The target is a fumarylacetoacetate hydrolase from Bacillaceae. Its binding site is made mostly of loops, with a few helical residues alongside, and the binder was a helical miniprotein of 73 residues.

Target sequence: MTNIYCVGRNYALHAKELQNDIPTAPFLFLKPTHALVCGDDREIVLPGGKGDLHYEAELVIHIGKEYEKGMTVDEVVDQMTIGIDFTLRDVQTECKKQGKPWLQAKGFKNSALVGSFIPFPGEEECKKTFFSLEKNDQTVQNGCIKNMIFTLQEIIDFTGLHYGIGRGDLIFTGTPEGVGAVQNGDTLRLFWGDQELGSSHVRVKGE

Starting binder: SEADRLVKELLANPGGAVETMREAVRKAFNAGDGEFLAELFHAMRRYLPEAEGDPVLKQRVLDLIRAAWEELQ

The two are predicted to dock like this:
């Protein structure tokens, strides 16, 4: 049983939002478990005809044991990867305008893409390594968790204390600047430093 | 850290602190300094447990967080 928690607006150079929101705690939303897809060089079918479809590359942590207050992120997280939080951007903009939940924009089938999982090297080591996304052999995002507004530890503490997290849960920890459009036929590759963790071929439905 | 020092100074000297924070955030954003921006938020949030039971300090911390956040919008 896997929850997919997602952190929004967690990188300062990407954070554009309404001024009446004070960020004293992480902004969380969910993707359904059926949104999950592996980027193992397969074709990924995404929705068409709903405006702009964007990639968002994110460090993804896998929860290895149930959170209890006082546990460190290094104790709770056993594995990590790089993933893509696929987003129907125009749908999301309309949801934000109307004050609606983001399920329509963020929770569609295949919207939570993950690469291959590797052992979690620890929060301090993750701060020293850049992750990246290539679209058609061009690097379009390059990020590092040292730039996160809410740290991995803060995310684990908030999520665990308020909503609970247990073995098998995933957390998408936010995306850096460089988000952009995905088109039918695009090839997407995910890297942890120089290590490729995932690859996928996009097919936009009806194209 | 430089962010820790700035936040400490601004909480100790509240006159003009909000404007100083906005300027610091604007300069860091224009320089692409995401790490310094992240460190500012970490530093400000570290004061929130200390501010529990001190409404004046709590409001000063929240005012700085709000100013920094609004500048990023």
């Amino acid at each position: 049983m896997t929850n997919i928690y997602c952190v929004g607006r967690n990188y300062a150079l990407h954070a554009k939002e309404l001024q009446n929101d004070i960020p004293t705690a992480p902004f969380l939303f969910l993707k359904p478990t059926h949104a999950l897809v592996c980027g193992d060089d397969r074709e990924i079918v995404l929705p068409g005809g709903k405006g702009d479809l964007h990639y968002e590359a994110e460090l993804v942590i896998h929860i290895g044991k149930e959170y209890e207050k006082g546990m460190t992120v290094d104790e709770v997280v056993d594995q990590m990867t790089i993933g893509i939080d696929f987003t129907l951007r125009d749908v999301q903009t309309e949801c934000k305008k109307q004050g609606k939940p983001w399920l329509q924009a963020k929770g569609f089938k295949n919207s939570a893409l993950v690469g291959s999982f590797i052992p979690f090297p620890g929060e301090e080591e993750c701060k020293k390594t850049f992750f990246s996304l290539e679209k058609n052999d061009q690097t379009v995002q390059n990020g590092c968790i040292k730039n996160m507004i809410f740290t991995l530890q803060e995310i684990i503490d908030f999520t665990g204390l308020h909503y609970g997290i247990g073995r098998g849960d995933l957390i998408f920890t936010g995306t850096p600047e460089g988000v952009g459009a995905v088109q039918n036929g695009d090839t997407l590759r995910l890297f942890w430093g120089d290590q490729e963790l995932g690859s996928s071929h996009v097919r936009v439905k009806g194209e | 850290s430089e962010a820790d020092r700035l936040v400490k100074e601004l909480l100790a000297n509240p006159g003009g602190a909000v404007e100083t924070m906005r300027e610091a955030v604007r300069k860091a954003f224009n320089a692409g300094d995401g790490e310094f921006l992240a460190e500012l938020f970490h530093a400000m949030r570290r004061y929130l447990p200390e501010a529990e039971g001190d409404p004046v300090l709590k409001q000063r911390v929240l005012d700085l967080i709000r100013a920094a956040w609004e500048e990023l919008q």

One side of the site runs from target A12 to T24 and includes the nonpolar L13, I22 and P23. The other runs from K146 to E154, with I149 and F150 between those charged ends. The binder met them mainly with its third and fourth helices. All structures and binding outcomes here were computed, not measured. Each design made replacements in the working design, the best binder up to that point, and was compared with it.

## Design 1: positions 42 and 69

With H42R+W69M, predicted affinity increased. Binder R42 kept the histidine's hydrogen bond to the backbone of target M148 but lost its contacts with I149 and T151. M69 gave up the tryptophan's bond to the target D21 backbone, stayed against P23 and reached L18. A flexible methionine may suit this nonpolar patch, though either replacement could explain the gain. Both were carried forward.

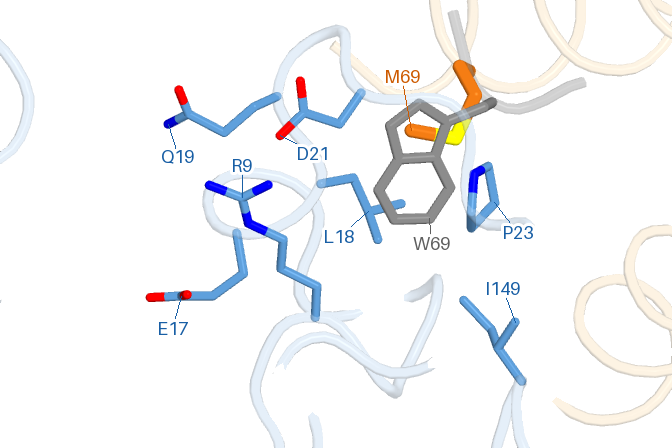
W69M near target L18, D21 and P23, with the old side chain gray, the new one orange and target residues blue. In every panel, a dashed line is a polar contact in that particular model; the text follows the consensus of the predictions, so the two can differ.

## Design 2: positions 29 and 65

F29Y+I65W lowered computed binding. Binder Y29 held on to target L13 but not A15. W65 lay against target I22 and P23 as isoleucine had, while binder M69 lost P23 and L48 moved from T24 to I22. The larger ring may have crowded its neighbors.

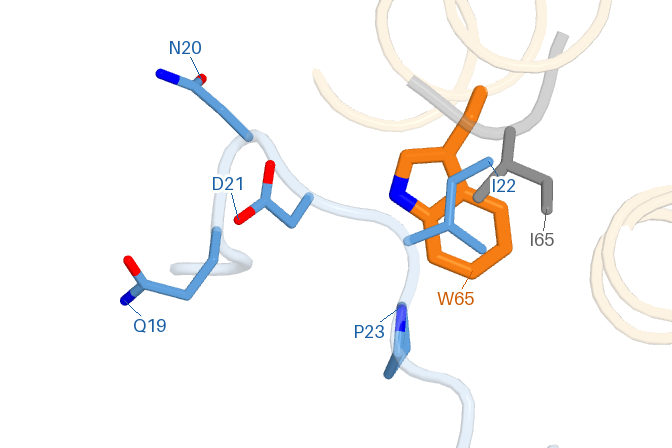
I65W beside target I22 and P23.

## Design 3: positions 29 and 69

Predicted affinity was about the same for F29Y+M69W, so the working design stayed. Binder Y29 again touched only target L13. The restored tryptophan kept P23 and exchanged L18 for R9 and A15, which suggests that position 69 can accommodate more than one large nonpolar side chain.

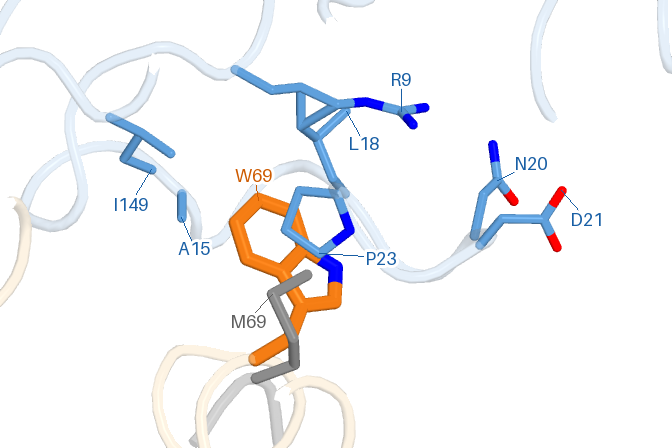
M69W among target R9, A15, L18 and P23.

## Design 4: positions 37 and 41

L37N+F41E was expected to be a much weaker binder, and it could not be placed reliably on the target. Binder L37 had covered target A12 and L13, and F41 had rested against P23 and I149. Burying an amide and a charge against those nonpolar surfaces would probably be costly.

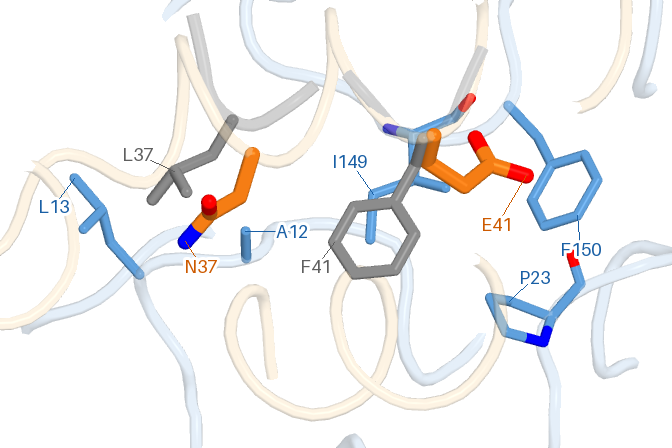
F41E and L37N laid onto the earlier design's pose, near target A12, L13, P23 and I149.

## Design 5: positions 34 and 35

Computed binding fell sharply with G34R+E35D. Binder G34 had only grazed target L13 and N147. The arginine leaned on both, bonded to the N142 backbone and formed a salt bridge with E177. The shorter D35 kept the salt bridge to target K146 but lost close packing there. The mostly richer contacts do not explain so large a drop.

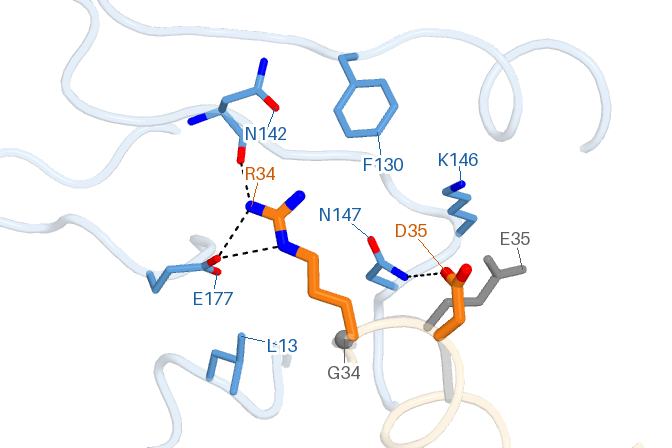
G34R and E35D with target L13, N142, K146, N147 and E177.

## Design 6: positions 29 and 56

F29Y+V56A raised predicted affinity and became the working design. Binder Y29 retained target L13 and let go of A15, while position 56, in the fourth helix, had no steady target contact before or after. The contacts offer no clear reason for the gain. F29Y had brought none with its earlier partners, but neither replacement was tried alone.

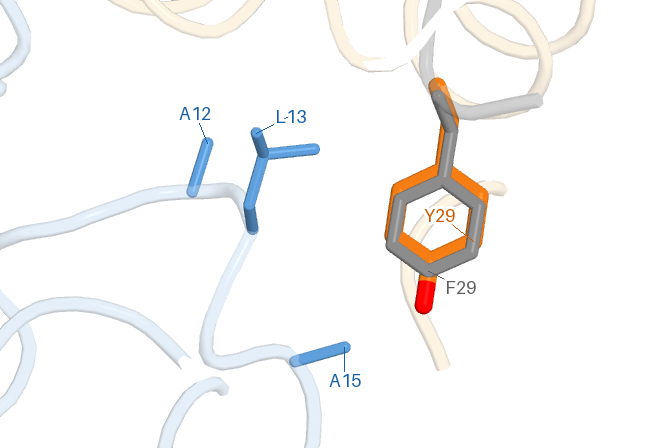
F29Y next to target A12, L13 and A15.

## Design 7: positions 38 and 41

For A38L+F41L, predicted affinity decreased greatly, and the binding position became uncertain. Binder A38 had sat against target N147, where leucine may be too large. Leucine at 41 remained nonpolar, but may not span target P23 and I149 as the ring did.

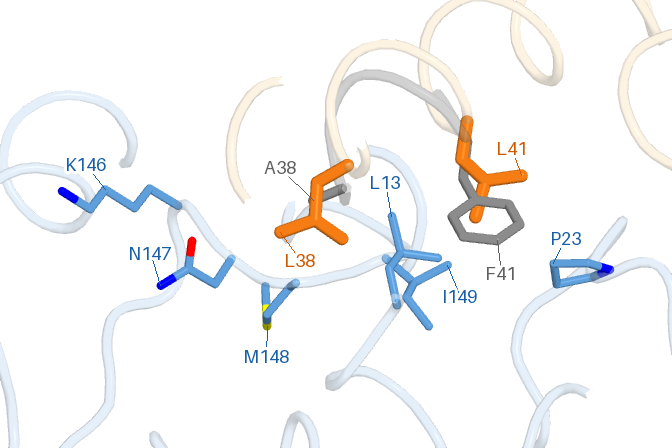
A38L and F41L near target P23, N147 and I149.

## Design 8: positions 52 and 66

E52K+R66K left computed binding essentially unchanged and was not kept. Binder loop position 52 had no lasting target contact with either charge. K66 lost the arginine's contact with target I22, and binder L48 lost T24, so those contacts may contribute little.

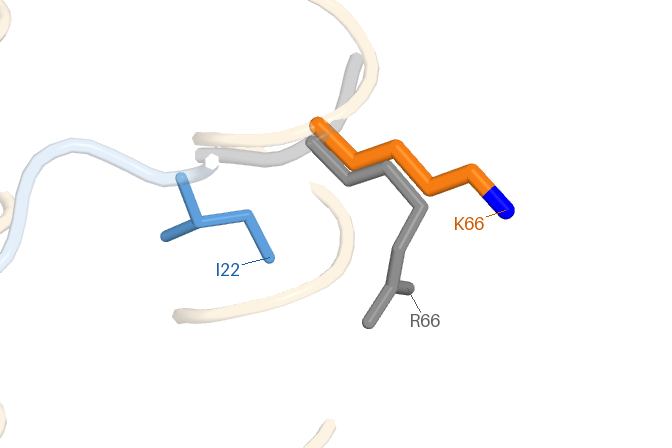
R66K near target I22.

## Design 9: positions 32 and 42

G32D+R42H sent computed binding far down. Binder loop position 32 only brushed target L13 as either residue. H42 bonded to the target I149 backbone instead of M148 and lost T151. The binder also shifted, taking M69 off target L18 and P23. Arginine's reach may matter, or the loop may need glycine's flexibility.

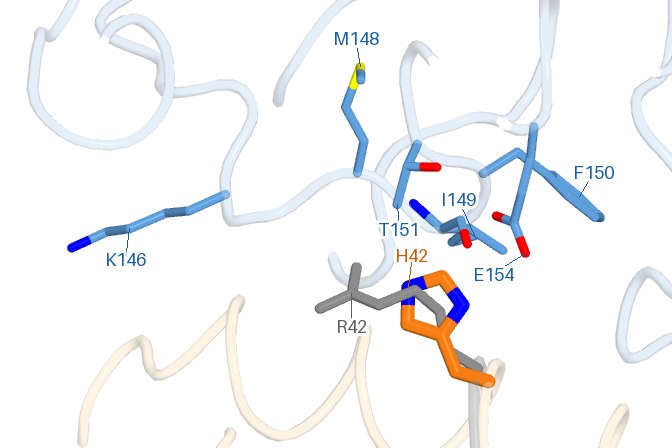
R42H beside target M148, I149 and T151.

## Design 10: positions 42 and 45

A far weaker binder was predicted for R42K+R45E, with no dependable placement on the target. Binder R45 had lain against target T24 and F150, bonded to the I149 backbone and paired with E154. A glutamate there would be expected to repel E154. Lysine at 42 kept the charge but may have been a poorer partner for the target M148 backbone.

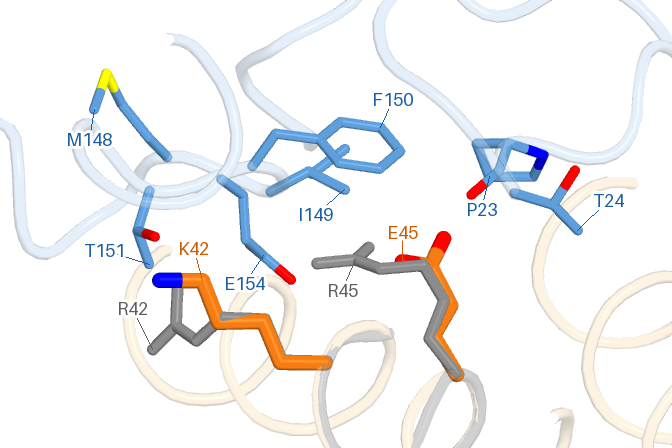
R45E and R42K laid onto the earlier design's pose, near target M148, I149, F150 and E154.

## Design 11: positions 45 and 62

Predicted affinity decreased with R45K+L62K. Binder K45 preserved the arginine's links to target I149, F150 and E154, losing only T24. K62 settled against target I22, which leucine had hardly reached, while binder M69 lost L18. Lysine seems able to do much of the job at 45, and either replacement could account for the decline.

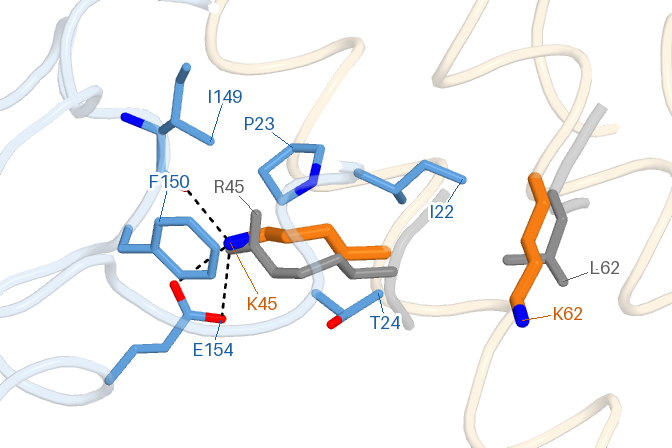
R45K and L62K with target I22, T24, I149, F150 and E154.

## Design 12: positions 47 and 58

Y47E+K58Q was expected to bind much more weakly. Neither binder position, in the third and fourth helices respectively, touched the target consistently before or after, so contacts cannot explain this. The replacements made the binder more negative and may have disturbed its own fold.

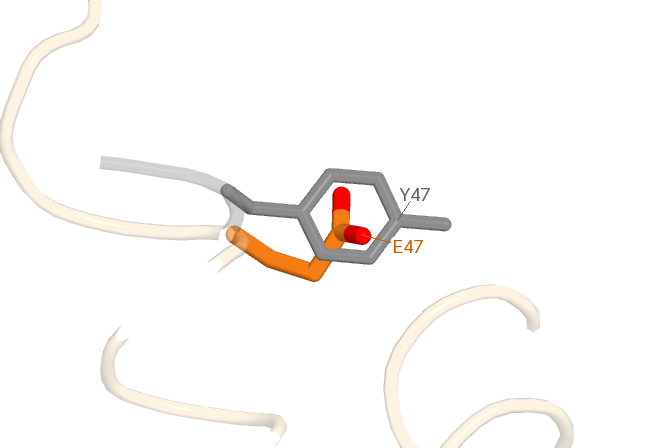
Y47E, with no target residue close enough to be drawn.

## Design 13: positions 34 and 45

With G34N+R45M, computed binding dropped steeply and no trustworthy arrangement emerged. Methionine has much of arginine's length, but can supply neither its salt bridge to target E154 nor its hydrogen bond to the I149 backbone. Asparagine at binder position 34 also added bulk close to target L13 and N147.

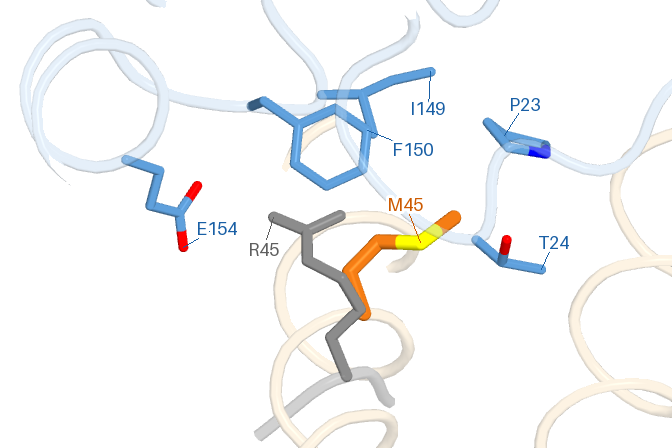
R45M near target I149, F150 and E154.

## Design 14: positions 45 and 73

R45F+Q73M greatly reduced predicted affinity. Binder F45 spread across target I22, P23, T24, I149 and F150, but the salt bridge and backbone bond were gone. At the binder's end, Q73 had touched and hydrogen-bonded to target Q19, whereas M73 bonded through its backbone to K16. Wider nonpolar contact apparently did not repay the lost interactions.

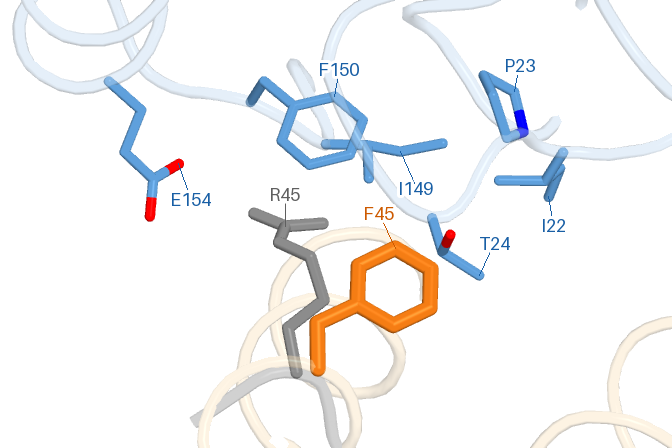
R45F among target I22, P23, T24, I149, F150 and E154.

## Design 15: positions 35 and 72

Computed binding went down a long way for E35D+L72V. Binder D35 stayed against target K146, gained a salt bridge with it and hydrogen-bonded to N147. The smaller V72 touched target A15 instead of A12, and binder Q73 lost its packing against Q19. Both designs containing E35D fared badly, though each carried a second replacement.

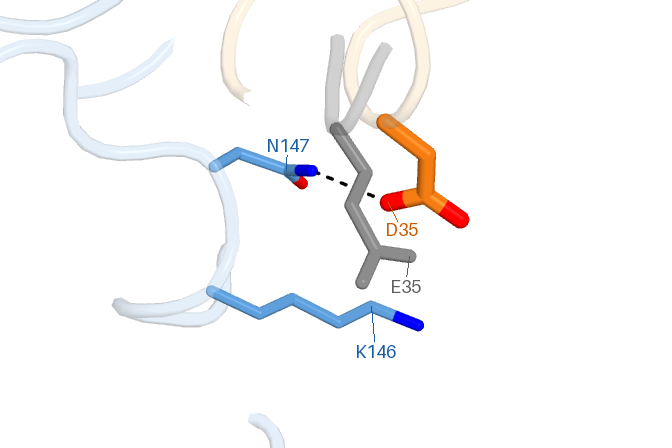
E35D beside target K146 and N147.

## Design 16: positions 29 and 38

Y29F+A38F was expected to be a far weaker binder, and the prediction did not settle on a convincing complex. Phenylalanine at binder position 29 had already sat against target L13 in earlier working designs. Suspicion therefore falls on position 38, where a ring probably cannot fit the space that alanine occupied against target N147.

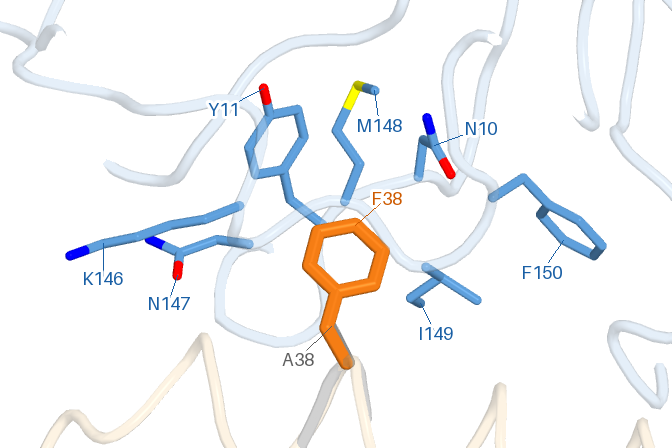
A38F laid onto the earlier design's pose, near target N147, M148 and I149.

## Design 17: positions 37 and 41

Predicted affinity fell heavily with L37W+F41Y. Binder W37 lost target L13 and scarcely reached A12, while Y41 added L13, L18 and I22 to the phenylalanine's P23 and I149. The binder moved, and its Y29, L48 and I65 each lost a target contact. The extra bulk may have pushed the helices out of position.

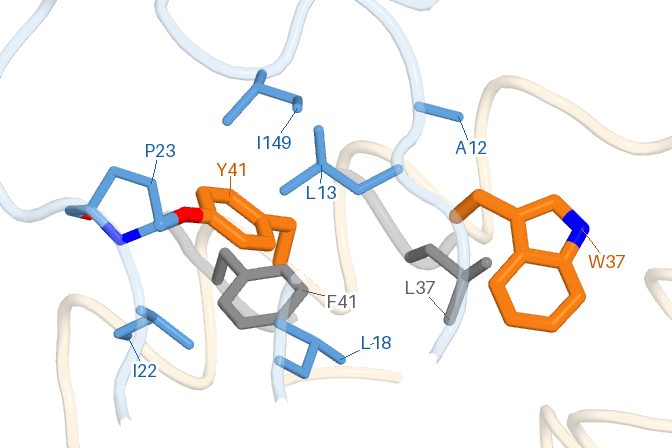
F41Y and L37W near target A12, L13, L18, I22, P23 and I149.

## Design 18: positions 34 and 35

G34N+E35W brought a large decrease in computed binding. Binder N34 pressed against target L13 and N147 more closely than glycine had, and neighboring L37 lost A12. W35 kept the contact with target K146 and the backbone bond to N147, but had no charge to complement the lysine. Crowding at 34 is a possible cause, and would fit all the designs that replaced this glycine.

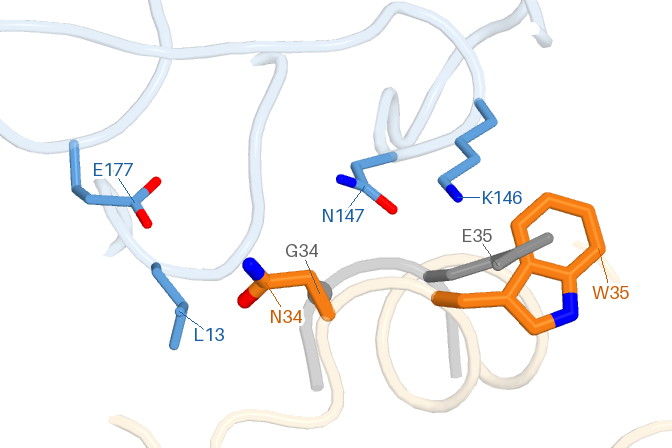
E35W and G34N with target L13, K146 and N147.

## What this target wants

The best binder overall was design 6, carrying F29Y+H42R+V56A+W69M. It was expected to be a much stronger binder than the starting sequence, and its interface was predicted with confidence.

Final binder: SEADRLVKELLANPGGAVETMREAVRKAYNAGDGEFLAELFRAMRRYLPEAEGDPALKQRVLDLIRAAMEELQ

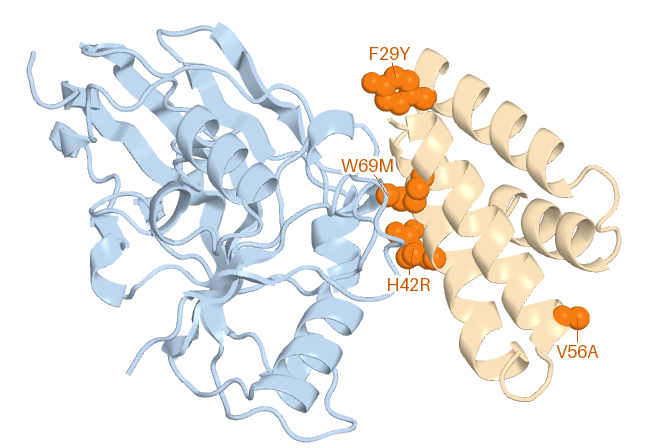
The final complex, with the target pale blue, the binder pale orange and side chains that differ from the start as orange spheres.

The predictions favor a closely fitted nonpolar center: binder L37 on target A12 and L13, F41 between P23 and I149, and the aromatic Y29 beside L13. Along the fourth helix, they favor nonpolar side chains, with I65 on target I22, M69 on L18 and P23, and L72 on A12.

On the other side of the site, they favor long, positive hydrogen-bond donors. Binder R42 reaches the target M148 backbone, and R45 joins the I149 backbone to a salt bridge with E154. Glutamate is preferred at binder position 35, beside target K146, and the small G34 and A38 where the helix passes N147.

Because replacements came in pairs, these preferences are inferences. The predictions argue against enlarging binder positions 34 and 38, making 37 and 41 polar or bulkier, and removing the positive charge at 45. They also advise care with residues away from the interface, since computed binding fell even when neither replaced residue had a steady target contact.